Q: The target is a DNA replication complex GINS family protein: MTGLAVNYSEITNVFIREVESNKLLNLDVDFYERARRYISRLERRKDKEFSEYEAKVLRLTLEKLFLIRIRKALDHIWRYGEKPNVQVPVEEAEVIDTIYKIVEHFRTIIPSGKETLFPTPEKGTHERAGVDLRSVLVFFIKPYAKISIGEGKILGPFVKGDLALVPYHIAKDLEGKGIVEILG

The starting minibinder is: MSEEEEQILEVMIRLAKQGNEKAFEALIKALESIIRTGNLKEAMEGLREALKRVTEEKLEERKKQ

A model of the two together, with the target as the first chain:
Amino acid sequence: MTGLAVNYSEITNVFIREVESNKLLNLDVDFYERARRYISRLERRKDKEFSEYEAKVLRLTLEKLFLIRIRKALDHIWRYGEKPNVQVPVEEAEVIDTIYKIVEHFRTIIPSGKETLFPTPEKGTHERAGVDLRSVLVFFIKPYAKISIGEGKILGPFVKGDLALVPYHIAKDLEGKGIVEILG
Amino acid sequence: MSEEEEQILEVMIRLAKQGNEKAFEALIKALESIIRTGNLKEAMEGLREALKRVTEEKLEERKKQ
Repeated sequence: MTGLAVNYSEITNVFIREVESNKLLNLDVDFYERARRYISRLERRKDKEFSEYEAKVLRLTLEKLFLIRIRKALDHIWRYGEKPNVQVPVEEAEVIDTIYKIVEHFRTIIPSGKETLFPTPEKGTHERAGVDLRSVLVFFIKPYAKISIGEGKILGPFVKGDLALVPYHIAKDLEGKGIVEILG
Repeated sequence: MSEEEEQILEVMIRLAKQGNEKAFEALIKALESIIRTGNLKEAMEGLREALKRVTEEKLEERKKQ
């Protein structure tokens, strides 16, 4: 019963609580969808002057809320090396996952107490055995048809010069045929 | 994100881990764009463009061999 609809007060209270908190708070998976539905109802009202004003305020509030929450997720990932363990709206989940993938790389580069954080090998000369035994980067020296890499995933087709991550066993097979150069 | 976009991201991350400066710069730019605007599609288009540049450079390097 409660929580089926979101209204102006609930949206603004969510924003205020988020601004006042130093950590990312739980937020329902469908929050932005419900908020957008409410805003759409406001935009359709015959009393358009007040409803349009409220809709504009709420749209700005949602934009600010989204960015504040994404920045908090970034902070958490930097501090702890993991994605926040909280419920987030679906619109945030993909963005946070992308941030995590990028930041995980940078976090291992920027000083964390490790001796060497930035390898600076010359282009095309460094091979790092054992870094990723499941997939390796290949450079196509000849065109090749699309390939299946398992679980229904298809890569390609490829042209000379393409870069791709492929499973090691496939990469070795293609290397043996003179199709790719394994870059690691 | 589409499967193509995921592959582009993963390739660029791997290139940056291997010391490719253009891939590293592109990932920083993508992160900045996401944080500033929340626009994941725009950030991924930037990575796609950067990957094309890295590919062109590697082709040029092989021609000099």

Where do they meet?

A: Binder helix 2 lies against a helical, largely hydrophobic target surface that includes Leu74, Ile99, Ile102 and Phe106. Helices 1 and 3 also reach target strands bearing Leu137, Phe139, Leu163, Leu165 and Leu183. Every structure and effect described here is computed rather than measured.

Q: Would Q7E, R14K and K17E together change binding?

A: Yes, it is predicted to weaken. In the starting binder, Gln7 and Arg14 hydrogen-bond to target backbone, Arg14 forms a salt bridge with target Asp132, and Lys17 rests on target His105. The candidate cannot be placed reliably, so which contacts fail is unknown. The start remains the incumbent, our best design so far.

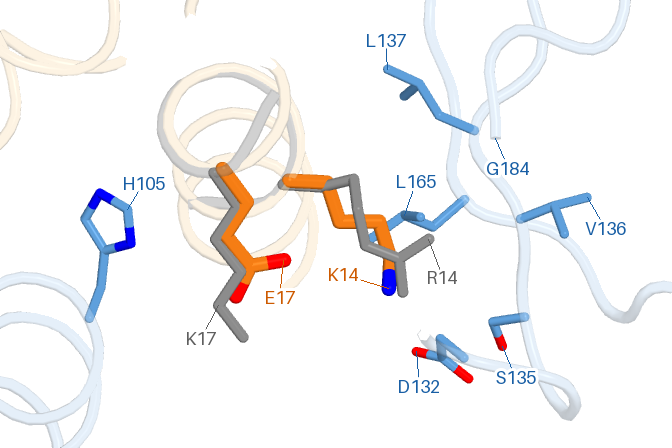
R14K and K17E overlaid on the earlier pose near target Asp132 and His105, with old side chains gray, new ones orange and target residues blue. Throughout, dashed lines are the polar contacts of just the one model drawn; some don't hold up in repeat predictions, and the text doesn't count them.

Q: What's the binding verdict on K58R?

A: Indifferent: no real change is predicted. Either long, positive side chain lies against target Phe139 and Leu183, which may make them interchangeable. The incumbent stays.

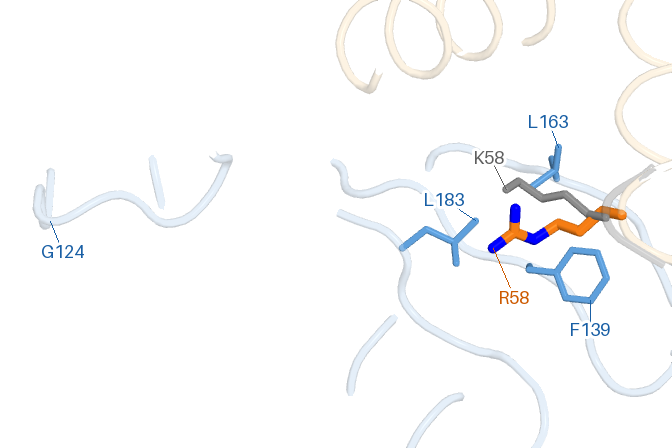
K58R beside target Phe139 and Leu183.

Q: Would swapping the incumbent for the L27K, L40I candidate improve our hit?

A: No, it's a lateral change in the prediction, and isn't kept. Binder Lys27 retains target Phe106 but loses Ile102, while binder Ile40 retains target Glu94 and Val95 but loses Thr98. The binder shifts, and new helix 1 contacts with target Leu165 and Leu183 may offset the losses.

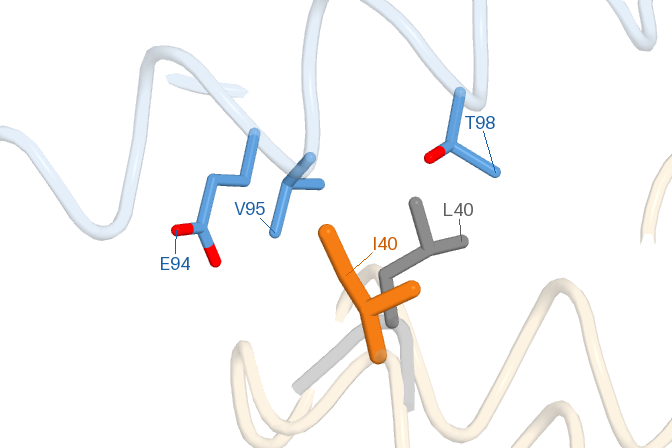
L40I near target Glu94, Val95 and Thr98, with the old binder overlaid on the new pose.

Q: Would Q7K make the binder hold on any differently?

A: Yes, more strongly by prediction, so it becomes the incumbent. Binder Gln7 hydrogen-bonds to the backbone of target Leu165. Lys7 still touches that leucine but bonds to the backbone of Gly184, where the target chain ends and a positive charge plausibly suits. The pose adjusts, bringing binder Glu4 onto target Leu165 and binder Ile8 onto target Leu137.

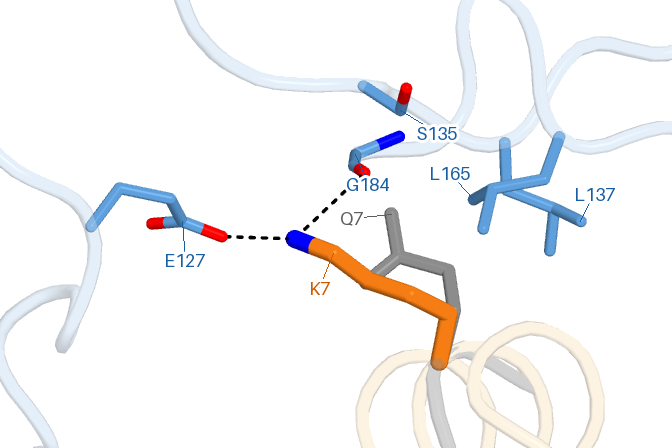
Q7K near target Leu165 and Gly184, with the old binder overlaid on the new pose.

Q: What's the verdict on M1I with E4Q?

A: Unfavorable: much weaker predicted binding. The incumbent's Met1 bonds through its backbone to target Glu94, and its Glu4 meets target Leu165. The candidate has no dependable pose, and these contacts don't explain so large a drop from such mild mutations.

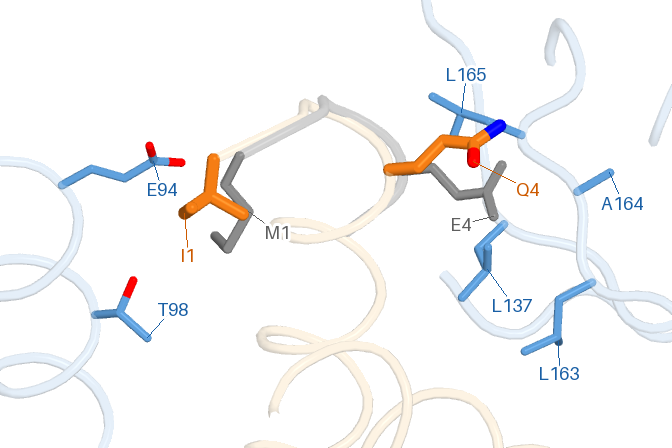
M1I and E4Q overlaid on the earlier pose near target Glu94 and Leu165.

Q: Would K17T with G38F improve our hit?

A: No, a large setback is predicted. Binder Lys17 only grazes target His105, and binder Gly38 sits in a loop just brushing target Phe66 and Leu67. A ring might crowd that loop, but the candidate's placement is uncertain and neither mutation is isolated.

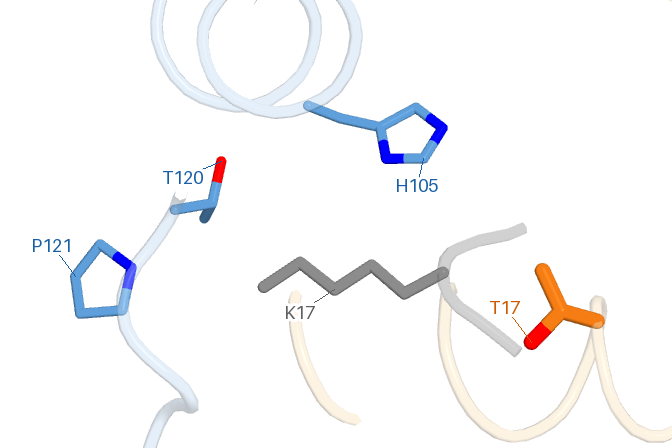
K17T overlaid on the earlier pose near target His105.

Q: Would F24A with I34V bind any differently?

A: No, essentially no differently in the prediction, so the incumbent stands. Binder Ala24 nearly loses touch with target Phe106, while the shorter Val34 still reaches target Ile99. The binder's ring at position 24 appears dispensable.

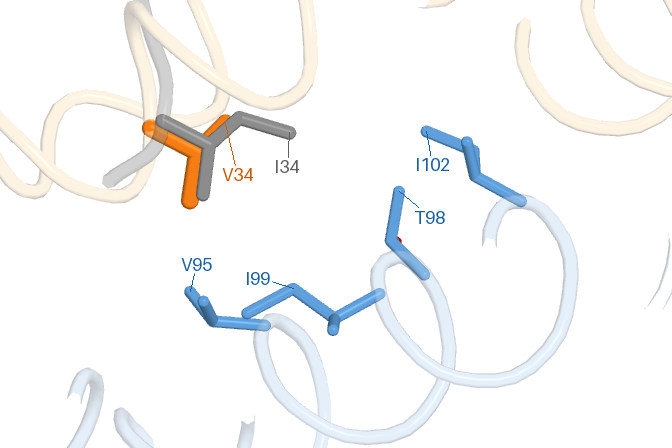
I34V beside target Ile99.

Q: How does R14Y fare?

A: Unfavorably: binding is expected to weaken. The incumbent's Arg14 hydrogen-bonds to the backbone of target Leu183. Tyrosine instead bonds to target Gly184 and lies against Leu137 and Leu165. The binder moves, and its Glu4, Lys7 and Ile8 lose packing, suggesting that the ring's local gains cost more elsewhere.

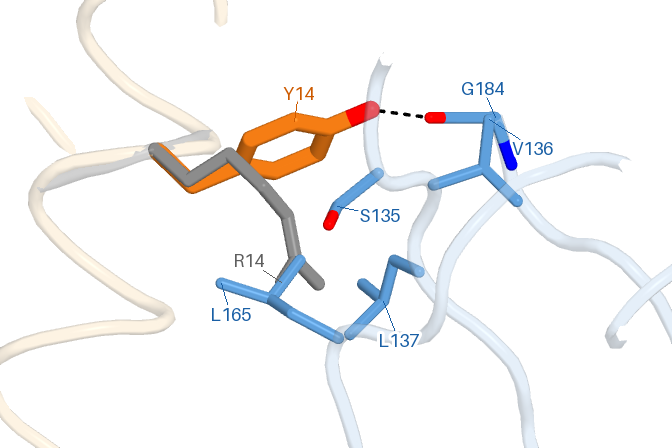
R14Y near target Leu137, Leu165 and Gly184, with the old binder overlaid on the new pose.

Q: Would switching to K17T with K52A help?

A: No, it's a predicted setback, with no trustworthy pose. Alanine removes the long chain that binder Lys52 lays against target Leu163. That may matter, though so might putting threonine, a poorer helix former, near target His105.

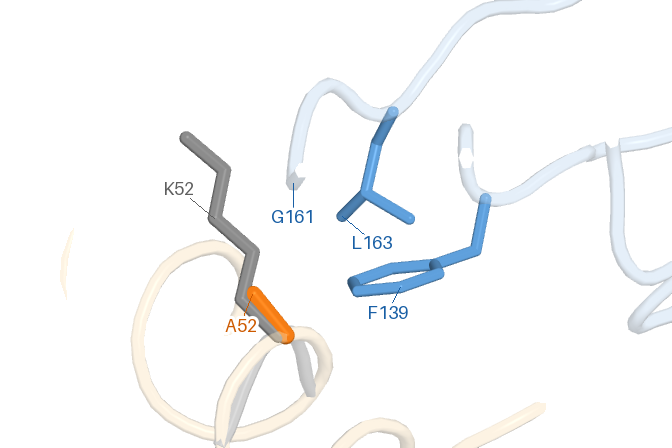
K52A overlaid on the earlier pose near target Leu163.

Q: Would E4R with K52Q alter binding?

A: Yes, it is predicted to be far weaker. Binder Glu4 and Lys52 rest on target Leu165 and Leu163, respectively. Both mutations change charge, but neither original residue has a salt bridge to the target, and without a reliable pose the cause stays open.

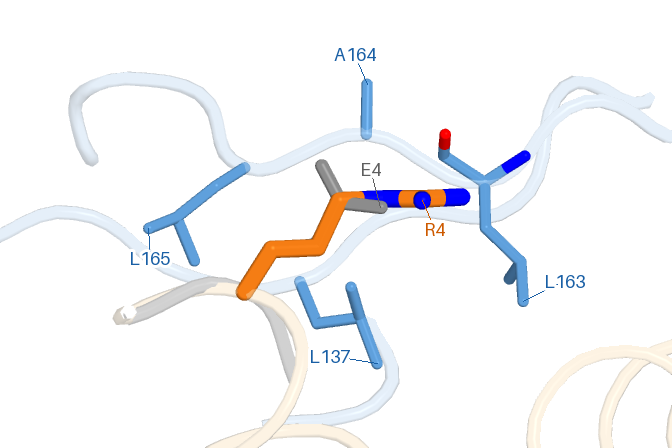
E4R overlaid on the earlier pose near target Leu165.

Q: What's the verdict on A16S, I35L and T55V?

A: Favorable: stronger predicted binding, and all three join the incumbent. Binder Ser16 adds a hydrogen bond to target His105, which alanine's methyl group cannot offer. Binder Leu35 keeps target Leu74 and gains a backbone hydrogen bond to Arg71. Binder Val55, with a methyl in place of threonine's hydroxyl, touches target Leu183 as well as Phe139. Any of these could contribute.

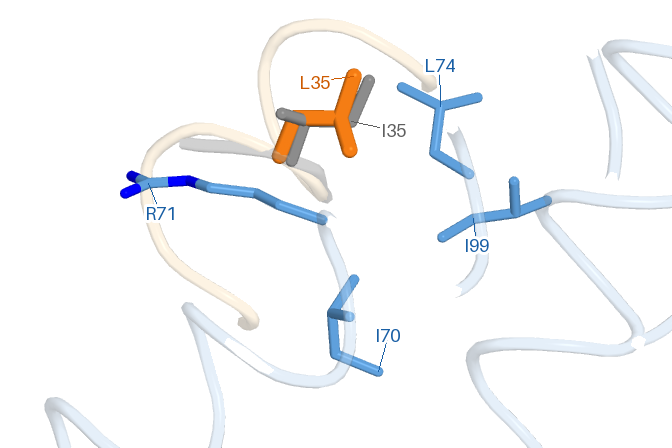
I35L beside target Arg71 and Leu74.

Q: Would R14H, S16T and L40T improve on that?

A: No, the prediction is a setback. Binder His14 bonds to the backbone of target Gly184 instead of Leu183, and binder Thr16 loses the bond to target His105. Binder Thr40 keeps target Thr98 but lets go of Glu94 and Val95. The pose also moves, so blame is hard to assign.

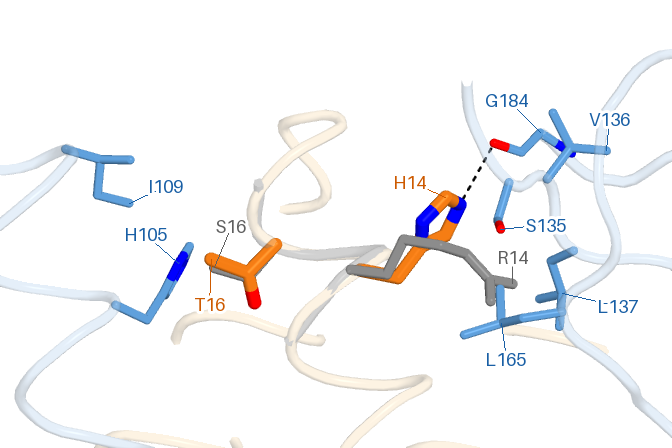
R14H and S16T near target His105 and Gly184, with the old binder overlaid on the new pose.

Q: Would E10N with E56A bind differently from the incumbent?

A: Yes, more strongly as modelled, and both are kept. Binder position 10 has no lasting target contact either way, and Ala56 mostly withdraws from target Phe139, so local contacts don't explain it. The benefit may be indirect: binder Glu6 gains a salt bridge with target Lys101, and binder Lys7 settles against target Val136 and Leu137.

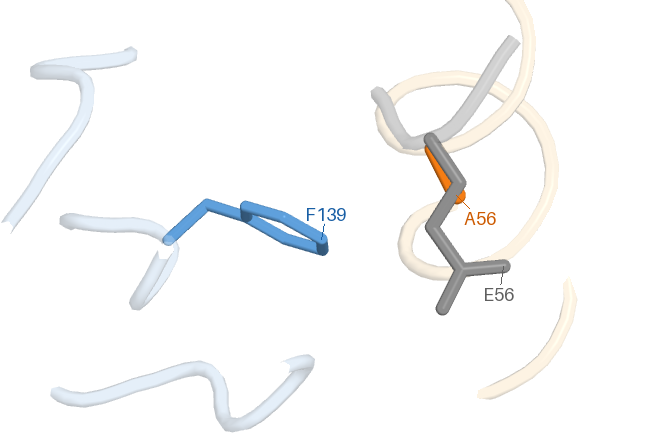
E56A beside target Phe139.

Q: What's the verdict on L15Y with F24P?

A: Favorable: predicted binding strengthens, making this the incumbent. Binder position 15 leaves target Leu117 and, as tyrosine, only skims Leu183. Binder Pro24 keeps target Phe106 but loses Ile109. Reduced contact doesn't account for a gain. Proline might stiffen the early part of helix 2, but that is conjecture.

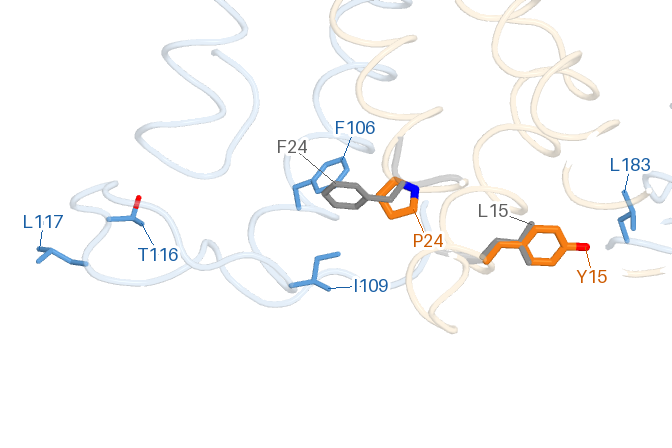
F24P and L15Y with target Phe106, Ile109, Leu117 and Leu183.

Q: Would adopting I13F, L31M and K52A improve our hit?

A: No, a large setback is expected. The incumbent's Ile13 meets target Lys101 and His105, its Leu31 meets target Ile99 and Ile102, and its Lys52 meets target Leu163. Reshaping all three may disturb both surfaces, though the candidate's position is too uncertain to tell.

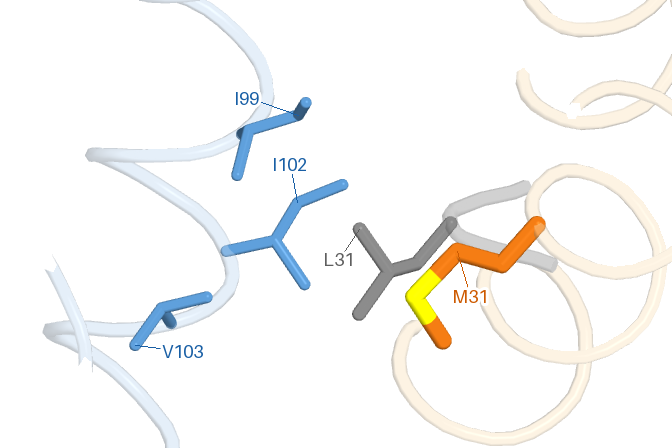
L31M overlaid on the earlier pose near target Ile99, Ile102 and Val103.

Q: Would R14I, L27K and L51F change binding?

A: Yes, it is computed to be far weaker, with no settled pose. Isoleucine cannot supply arginine's side-chain hydrogen bonds near target Leu183, and phenylalanine adds bulk by target Leu163. L27K puts charge near target Ile102 and Phe106, although it is tolerated in the earlier pairing with L40I.

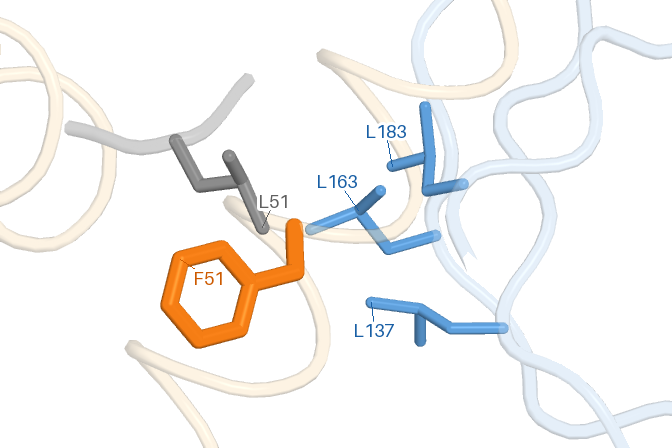
L51F overlaid on the earlier pose near target Leu137, Leu163 and Leu183.

Q: What's the verdict on G38I?

A: Unfavorable: much weaker predicted binding, and no reliable placement. This isolates the binder's loop glycine beside target Phe66 and Leu67. As with the G38F candidate, there may be no room for bulk, or the turn may need glycine's backbone freedom.

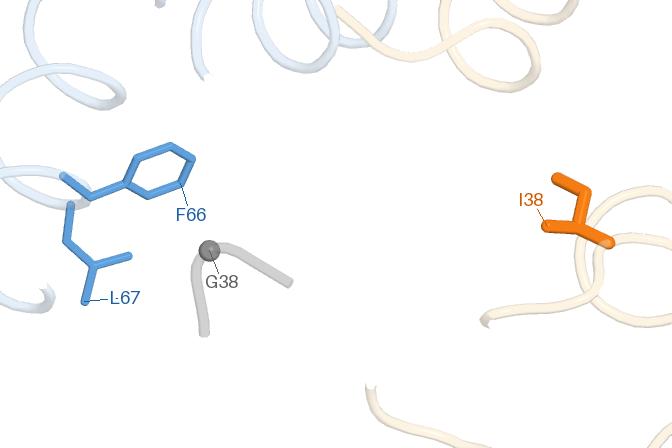
G38I overlaid on the earlier pose near target Phe66 and Leu67.

Q: Which design comes out best overall?

A: The one carrying Q7K, E10N, L15Y, A16S, F24P, I35L, T55V and E56A. It has a confidently modelled interface and is predicted to bind far better than the start: MSEEEEKILNVMIRYSKQGNEKAPEALIKALESILRTGNLKEAMEGLREALKRVVAEKLEERKKQ

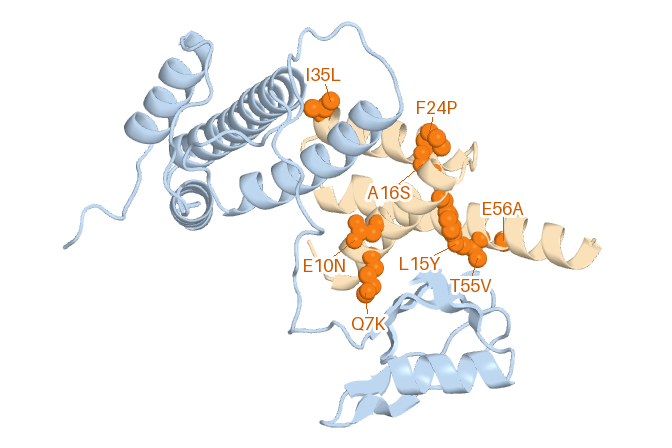
The final complex, with the target pale blue, the binder pale orange and side chains that differ from the start as orange spheres.

Q: So what does this target want from a binder?

A: The predictions favor hydrophobic cover on both surfaces. Binder Leu27, Leu31, Ile34, Leu35 and Leu40 line the target helices, while binder Leu51, Val55 and Leu59 line the strands. They also favor long, positive hydrogen-bond donors at binder positions 7 and 14, reaching the backbone at the target's chain end, and single mutations support both. A small polar Ser16 facing target His105, and removing the binder's acids at 10 and 56, are favored only as parts of combinations. Binder positions 24 and 58 tolerate the replacements tried.

The predictions argue against bulk at binder Gly38 and against replacing Arg14. Every candidate altering binder Glu4, Lys17 or Lys52 also fares worse, though always alongside other mutations, so those warnings are less certain.